A single arginine supplies the only positive charge at the site studied here, a mostly helical surface of small and hydrophobic residues with a few acidic ones among them. The site belongs to a STAS domain-containing protein from Actinoallomurus, and the binder was a 117-residue nanobody.

Target sequence: MEELTLTHRRLPGTTVVAVGGELDAATARGLEAFLSEVLHEGDDLVFDLTALTFMDTSGLGVILAAGERTRRLGGRPCLAGLRGGPARVVALTGIASAVPVYDTVDDALVTATGAAAGAMAY

Starting nanobody: QVQLQESGGGLVQAGGSLRLSCAASGSNFSSMVLGWYRQAPGKQRELVAVIFDGYTFYADSVKGRFTISRDNAKNTVYLQMDSLRPEDTAVYYCNAIDMSNGGAEYWGQGTQVTVSS

The predicted pose of the binder on its target:
Amino acid sequence: MEELTLTHRRLPGTTVVAVGGELDAATARGLEAFLSEVLHEGDDLVFDLTALTFMDTSGLGVILAAGERTRRLGGRPCLAGLRGGPARVVALTGIASAVPVYDTVDDALVTATGAAAGAMAY
Amino acid sequence: QVQLQESGGGLVQAGGSLRLSCAASGSNFSSMVLGWYRQAPGKQRELVAVIFDGYTFYADSVKGRFTISRDNAKNTVYLQMDSLRPEDTAVYYCNAIDMSNGGAEYWGQGTQVTVSS
Repeated sequence: MEELTLTHRRLPGTTVVAVGGELDAATARGLEAFLSEVLHEGDDLVFDLTALTFMDTSGLGVILAAGERTRRLGGRPCLAGLRGGPARVVALTGIASAVPVYDTVDDALVTATGAAAGAMAY
Repeated sequence: QVQLQESGGGLVQAGGSLRLSCAASGSNFSSMVLGWYRQAPGKQRELVAVIFDGYTFYADSVKGRFTISRDNAKNTVYLQMDSLRPEDTAVYYCNAIDMSNGGAEYWGQGTQVTVSS
């Protein structure tokens, strides 16, 4: 059983939250608590899910609630680096049609850090 | 096997309200991803709303006007549609995904909603 791992880094106007390991009903509260400590009003939010190996709908719910809060507070949420089972969960729920999803964190960051230079094309 | 049956569609004037219901048969209702999709003539089916584990998500076109909810005791998911507009006219489909069974997906037959000006 992999433990949930959480880190973050703040860039100008953007917070990147890296979520690794298993995100499920047992670990989702840990993610909620972490997000309440690290998110800043007005920042864009990039979820780096590259190291995420398992996710159920409880975990997805926490991610989406944080995204909606980010939108309400003036930022733009997105997901990056989805693989395997977590990618399948996102696909099956239909959420990808309404939340920006990038193949890599670098793609998400280029779009986010370039916001003054133009529209988000990716 | 899960079977879904929609009800509550009909003709309504713009600005009016309708409540759609979708009754589910079978087990595991509380663990399913439940949703409403719609398909207008000449358009592709699009997500309207989804509910799972107490979380809800809405298409931007319906935020603030539509509310998805569920009643686990009745194995029923609802879509409350307020402030209806002619562009909401579509066939509305109930959808359920059983995440505990490999993501098995189930659809209802659809119910017509028509909004007149």

Nothing was measured in a lab: every structure and every outcome came from computational prediction. Numbering runs sequentially along each chain and follows no antibody scheme. A script chose the changes, always in the binder, and each mutant was built on and compared with the incumbent, the best design up to that point.

## Mutant 1: F52I, N101R

In the starting binder, F52 of CDR2 lay against target T57, L60, G61 and L64, while N101 of CDR3 had no steady contact. Changing them to isoleucine and arginine gave a large predicted gain, and this mutant became the incumbent.

The binder shifted. I52 touched only target T57 and L60, and R101 found no lasting partner. Binder V33 moved from target T93 to V89, binder V50 reached T93, and the backbone of binder S30 hydrogen-bonded to target T57, while binder D53 lost its hydrogen bonds. The smaller side chain at 52 may have allowed better seating, though neither change was tested alone.

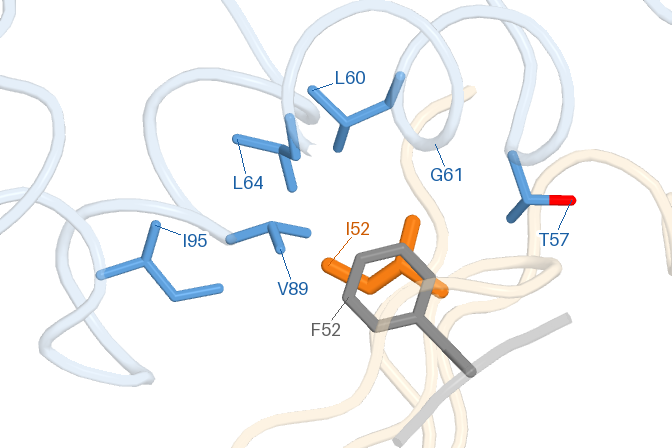
F52I near target T57, L60, G61 and L64, with the old side chain gray, the new one orange and target residues blue. Each close-up shows one of several predicted models, with close polar atoms joined by dashes; the description keeps to bonds found in a majority of the models.

## Mutant 2: D53I, Y55R

Both changes fell in CDR2, where D53 rested on target S58 and Y55 on target L64, A65 and I95. The pair was expected to reduce affinity sharply.

No reliable pose emerged, so there were no new contacts to read. Plausibly, a charged arginine was a poor substitute for a ring on that nonpolar patch, although removing the aspartate may also have mattered.

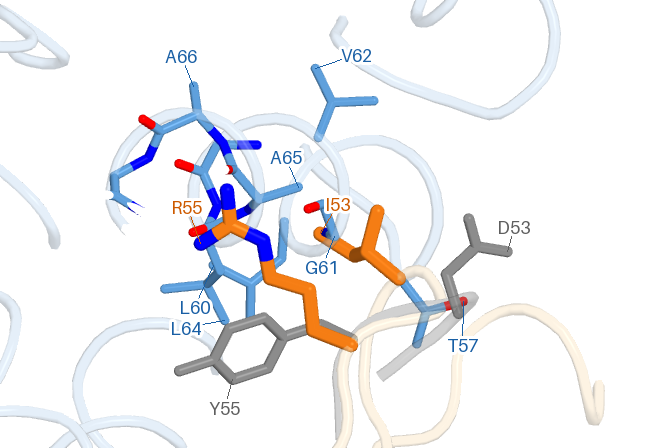
Y55R and D53I, laid onto the incumbent's pose, near target T57, G61, L64 and A65.

## Mutant 3: S31G, Y55F

S31 in CDR1, which grazed target T57, became glycine, and Y55, on target L64, A65 and I95, lost its hydroxyl. The result was a much poorer predicted binder.

G31 still grazed target T57, but F55 only brushed A65. Binder V33, V50 and D53 lost their packing, while binder F57 picked up target A98. The interface seems to have loosened broadly, for reasons these contacts leave unclear.

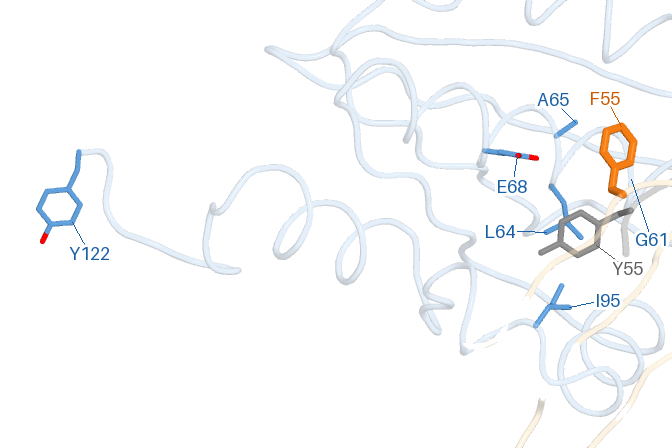
Y55F beside target G61, L64, A65 and I95.

## Mutant 4: I52H, M99T

I52 touched target T57 and L60, and M99 of CDR3 stretched across target D56, T57, L60, P86 and V89. Putting histidine and threonine in their places was computed to be strongly unfavorable.

The complex could not be modelled with confidence. Both changes put polar groups on largely hydrophobic surface, and threonine is probably too short to span what methionine covered.

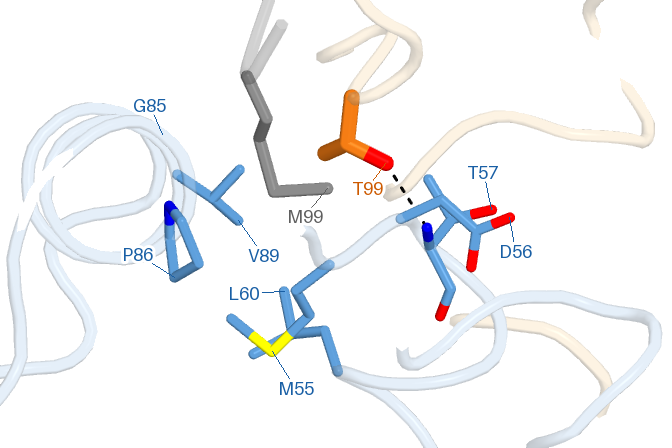
M99T among target D56, T57, L60, P86 and V89.

## Mutant 5: D53L, G54R

This mutant altered CDR2 neighbors: D53, which sat on target S58, and G54, which had no stable contact. A large predicted loss followed.

L53 packed against target T57 and S58, and R54 only just reached E32. The pose moved, adding contacts with target L64, E68 and the T93 backbone but losing those made by binder S30, V33 and V50. Leucine cannot hydrogen-bond to the target's serine as aspartate can, which may have contributed.

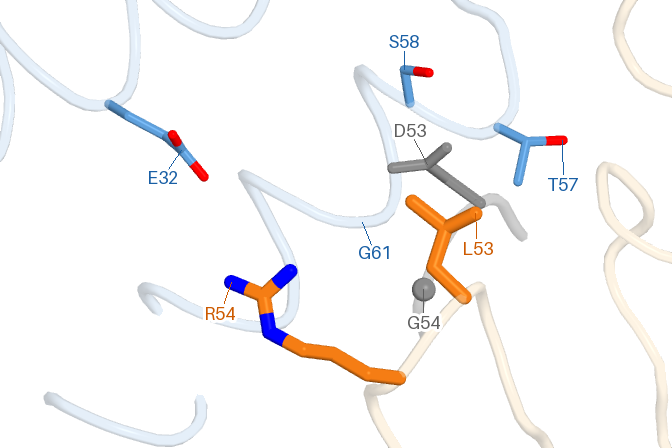
D53L and G54R near target E32, T57, S58 and G61.

## Mutant 6: Y55F, S100G

Y55, on target L64, A65 and I95, again became phenylalanine, now alongside glycine in place of S100, a CDR3 residue with no steady partner. The combination was expected to reduce affinity.

F55 covered target G61, L64, A65 and E68, and G100 brushed target F54 and M55. Binder R101 formed a salt bridge with target E22, and binder D53 slid from S58 to G61. These contacts do not explain the loss, though glycine may have made CDR3 too flexible.

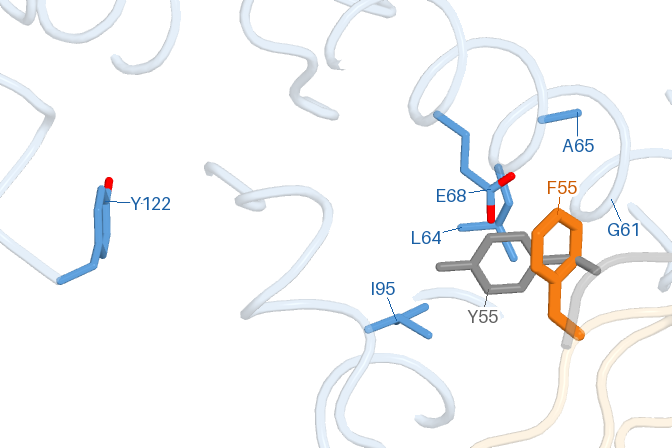
Y55F near target G61, L64, A65, E68 and I95.

## Mutant 7: S31G, F57I, I97L, G103I

The changes spanned all three CDRs. Binder S31 grazed target T57, binder F57 lay on target I95, I97 touched target V89 and L92, and the G103 backbone hydrogen-bonded to target R88. Together they made a poorer predicted binder.

G31 took over the backbone hydrogen bond to target T57 from S30, and I57 kept I95. L97 held only L92, while I103 packed on G85, R88 and V89 without the hydrogen bond. Binder V33 also left target V89, so the added bulk may have displaced better-fitting contacts.

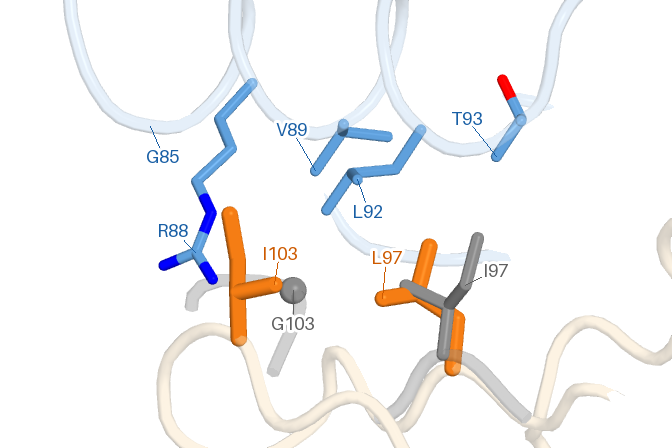
G103I and I97L near target G85, R88, V89 and L92, with the old binder laid onto the new pose.

## Mutant 8: M99L, G102D

Within CDR3, M99 spanned target D56, T57, L60, P86 and V89, and G102 lightly touched target G84, G85 and R88. Leucine and aspartate at these positions brought a steep predicted loss.

No dependable pose was found. An aspartate near an arginine looks attractive, but it may have strained a loop that used glycine, and branched leucine has less reach than methionine.

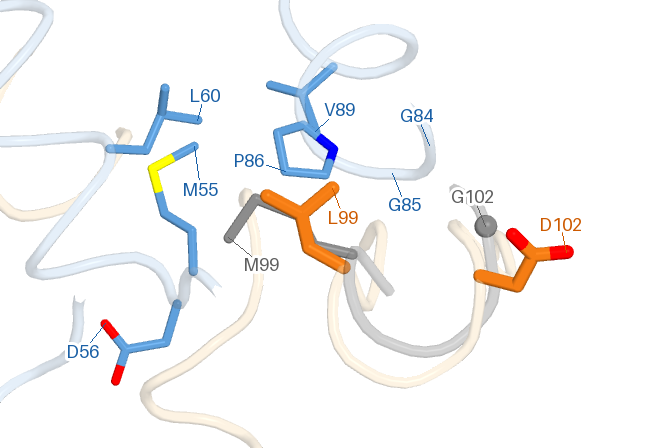
M99L and G102D, laid onto the incumbent's pose, near target L60, G85, P86 and V89.

## Mutant 9: S30K, E105D

The backbone of S30 in CDR1 hydrogen-bonded to target T57, and E105 in CDR3 leaned on target L92. The changes to lysine and aspartate were computed to be highly unfavorable.

The binder had no convincing placement. Aspartate keeps the charge but offers less carbon chain to lay against a leucine, and lysine might have crowded CDR1. Their effects could not be separated.

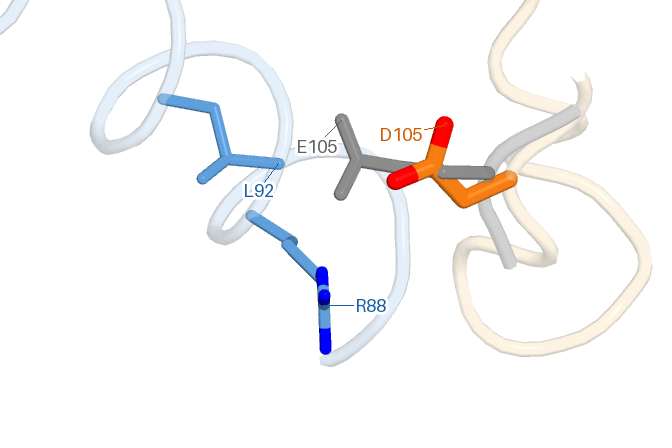
E105D, laid onto the incumbent's pose, beside target R88 and L92.

## Mutant 10: S31I, I52V, I97V, M99F

Binder S31 grazed target T57, I52 touched T57 and L60, I97 touched V89 and L92, and M99 ran from D56 to V89 across the site. With all four changed, affinity was expected to fall greatly.

Again the pose was uncertain. Every new residue was hydrophobic, so shape was the likelier problem: the valines shortened two packing side chains, and a rigid ring replaced a flexible methionine.

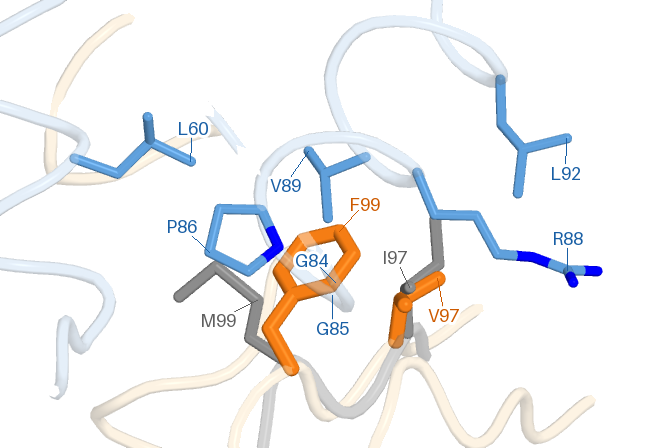
M99F and I97V, laid onto the incumbent's pose, near target L60, P86, V89 and L92.

## Mutant 11: F29I, S31G, G54R, Y55F

F29 in CDR1 and G54 in CDR2 had no steady contacts, S31 grazed target T57, and Y55 lay on target L64, A65 and I95. This set gave a better predicted binder, which became the incumbent with all four changes.

R54 formed a salt bridge with target E32, and F55 settled on G61, V62 and A65. Binder D53 hydrogen-bonded to target S58, and binder F57 gained L64 and A65, though the S30 and V50 contacts were lost. I29 had no steady partner, and G31 still grazed target T57.

S31G with Y55F had lost in mutant 3, so F29I, G54R or both made the difference. The salt bridge is a plausible cause, and its absence in mutant 5 suggests that R54 needed suitable neighbors, perhaps D53.

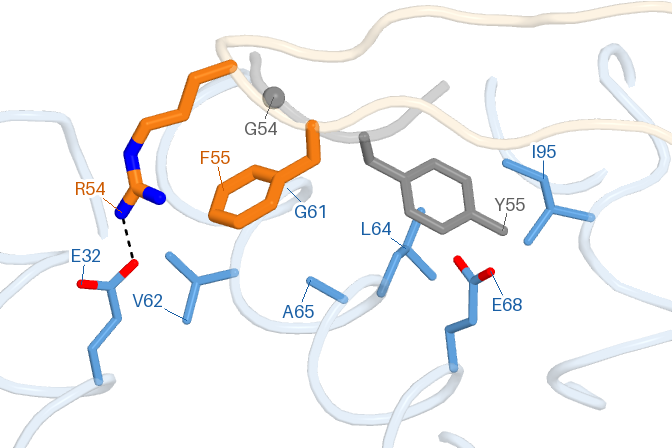
Y55F and G54R near target E32, G61, V62 and A65.

## Mutant 12: M99L, S100G

In the new incumbent, M99 touched target D56, T57, L60, G85, P86 and V89, while S100 had no steady contact. Changing them to leucine and glycine produced a large predicted loss.

L99 retained only target T57 and V89, and G100 remained unengaged. Binder I97 gained target T93, but binder V33 and F57 lost V89 and I95, and the salt bridge from framework K63 to target E68 broke. Leucine's smaller footprint was a likely cause, although S100G had also appeared in an earlier loss.

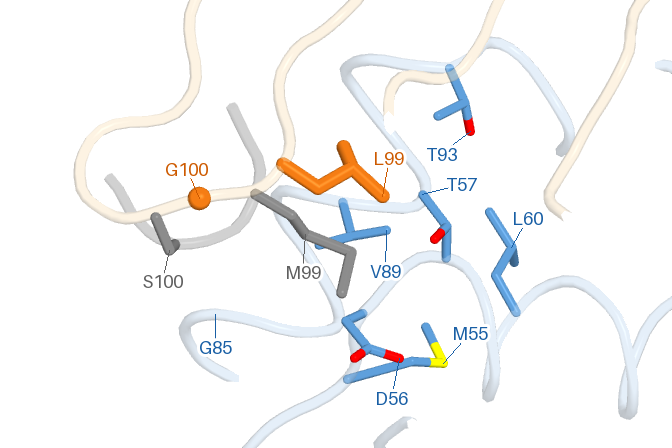
M99L and S100G near target D56, T57, L60 and V89.

## Mutant 13: V33W, T56Q, I97G, M99L

Binder V33, I97 and M99 all converged on target V89, with I97 also on L92, while binder T56 brushed target E68. This mutant was a far poorer predicted binder.

It yielded no trustworthy pose. Tryptophan added bulk and glycine removed a side chain in the same cluster, which probably disrupted the fit around target V89.

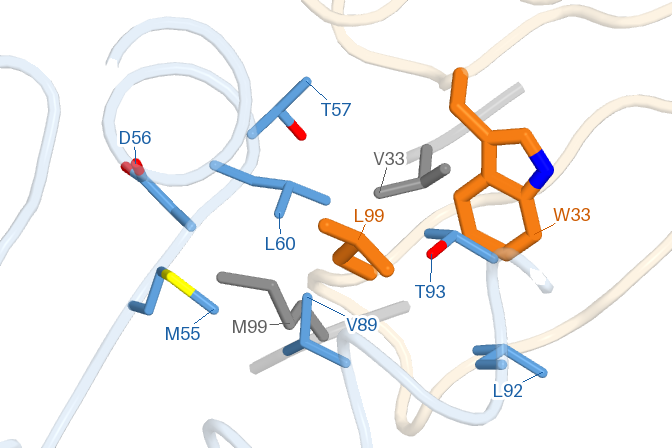
M99L and V33W, laid out near target T57, L60, V89, L92 and T93.

## Mutant 14: F57I, M99L

Binder F57 covered target L64, A65, E68 and I95, and M99 filled the stretch between target T57 and P86. Exchanging both for branched aliphatic residues was computed to be very unfavorable.

The pose shifted. I57 touched only target I95 and A98, and L99 kept D56, T57 and V89 but lost L60, G85 and P86. Despite some new contacts elsewhere, binder I52 and D53 came off target T57. Both replacements appear to have covered too little surface.

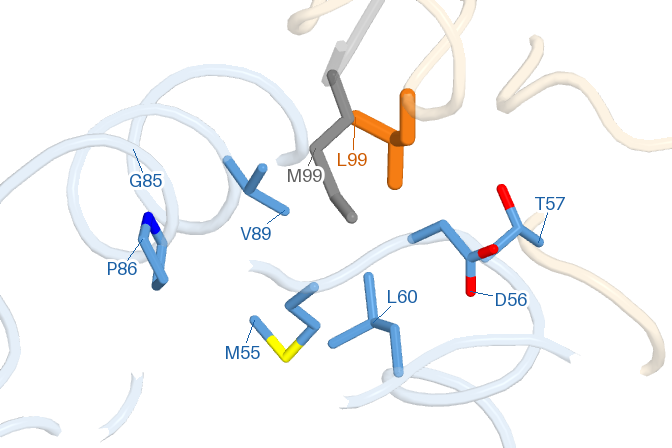
M99L among target D56, T57, L60, G85, P86 and V89.

## Mutant 15: I97L, M99L

Leucine replaced two CDR3 residues: I97, on target V89 and L92, and M99, whose partners included target L60, G85 and P86. The pair was expected to reduce affinity substantially.

L97 lost target V89, as in mutant 7, and L99 again touched only D56, T57 and V89. Binder V33 left V89, and the hydrogen bond from binder G103 to target R88 disappeared. Similar hydrophobicity apparently could not make up for altered branching.

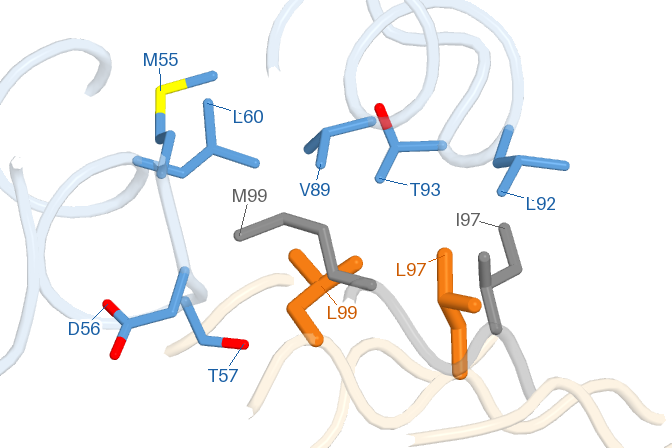
M99L and I97L near target T57, L60, V89 and L92.

## Mutant 16: I52L, D53N, T56S, F57W

These were all conservative CDR2 changes. I52 touched target T57, D53 packed on T57 and hydrogen-bonded to S58, T56 brushed E68, and binder F57 lay on target L64, A65, E68 and I95. The predicted loss was large.

With no reliable pose, the cause stayed open. Several modest differences in shape and charge may have added up in a closely fitted loop.

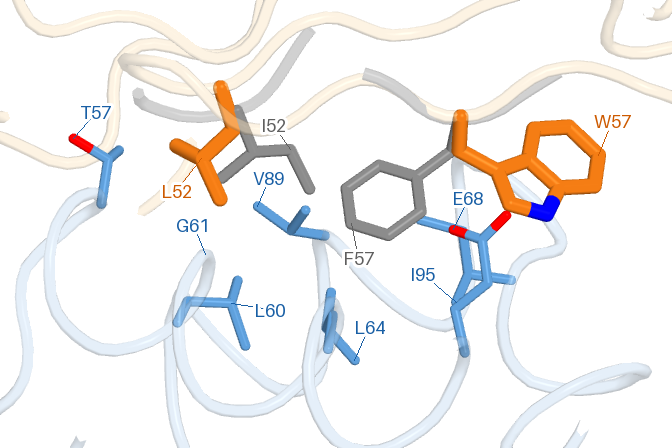
F57W and I52L, laid onto the incumbent's pose, near target T57, L60, L64, E68 and I95.

## Mutant 17: F55Y, F57L, M99L, G102D

Binder F55 rested on target G61, V62 and A65, binder F57 on L64, A65, E68 and I95, and M99 on its broad patch, while G102 skimmed G85 and R88. The four changes were computed to be strongly unfavorable.

Y55 touched target G61, L64 and A65, L57 retreated to I95 and A98, and L99 again missed L60, G85 and P86. D102 hydrogen-bonded to target R88 through its backbone, without a salt bridge, and binder D53 lost its bond to S58. Reduced packing at binder positions 57 and 99 probably outweighed the new bond.

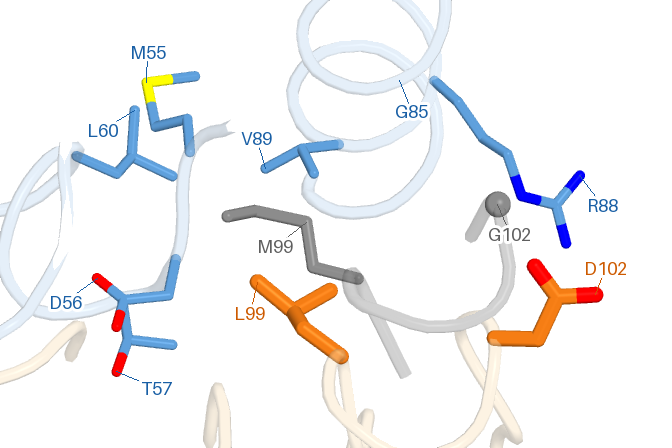
M99L and G102D near target D56, T57, G85, R88 and V89.

## What the predictions favor

The best design was mutant 11, carrying F29I, S31G, F52I, G54R, Y55F and N101R. It was a far better predicted binder than the start, with a confidently modelled interface.

Final sequence: QVQLQESGGGLVQAGGSLRLSCAASGSNISGMVLGWYRQAPGKQRELVAVIIDRFTFYADSVKGRFTISRDNAKNTVYLQMDSLRPEDTAVYYCNAIDMSRGGAEYWGQGTQVTVSS

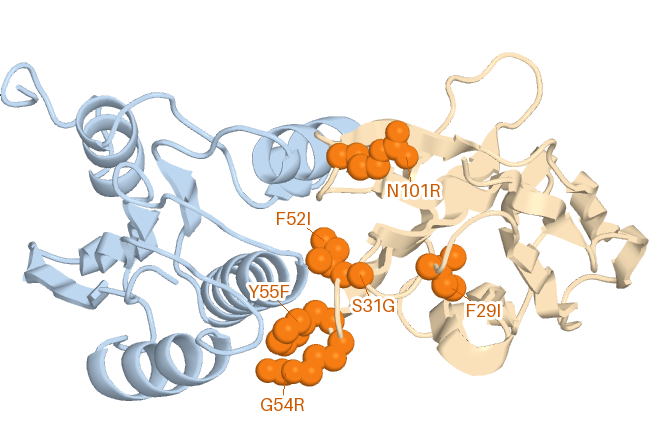
The final complex, with the target pale blue, the binder pale orange and side chains that differ from the start as orange spheres.

The predictions favor a long, flexible methionine at binder position 99, reaching from target T57 and L60 to P86 and V89. Every mutant that replaced it lost heavily, though each carried other changes too. Beside it, binder V33 and I97 cover target V89, with I97 and E105 on L92, and the G103 backbone bonds to target R88.

In CDR2, they favor a compact isoleucine at 52 against target T57, and aromatic rings at 55 and 57 over the target surface formed by G61, V62, L64, A65 and I95. Polar partners line the edge: binder D53 with target S58, R54 with E32, and K63 with E68. Binder I29 and R101 were carried along without a demonstrated role.

The predictions argue against polar or charged residues on the hydrophobic patches, hydrophobic replacements for binder D53, and added side chains at the CDR3 glycines 102 and 103. They also discourage treating hydrophobic residues as interchangeable, since leucine at binder positions 57, 97 and 99 covered less of this target than the residues it replaced.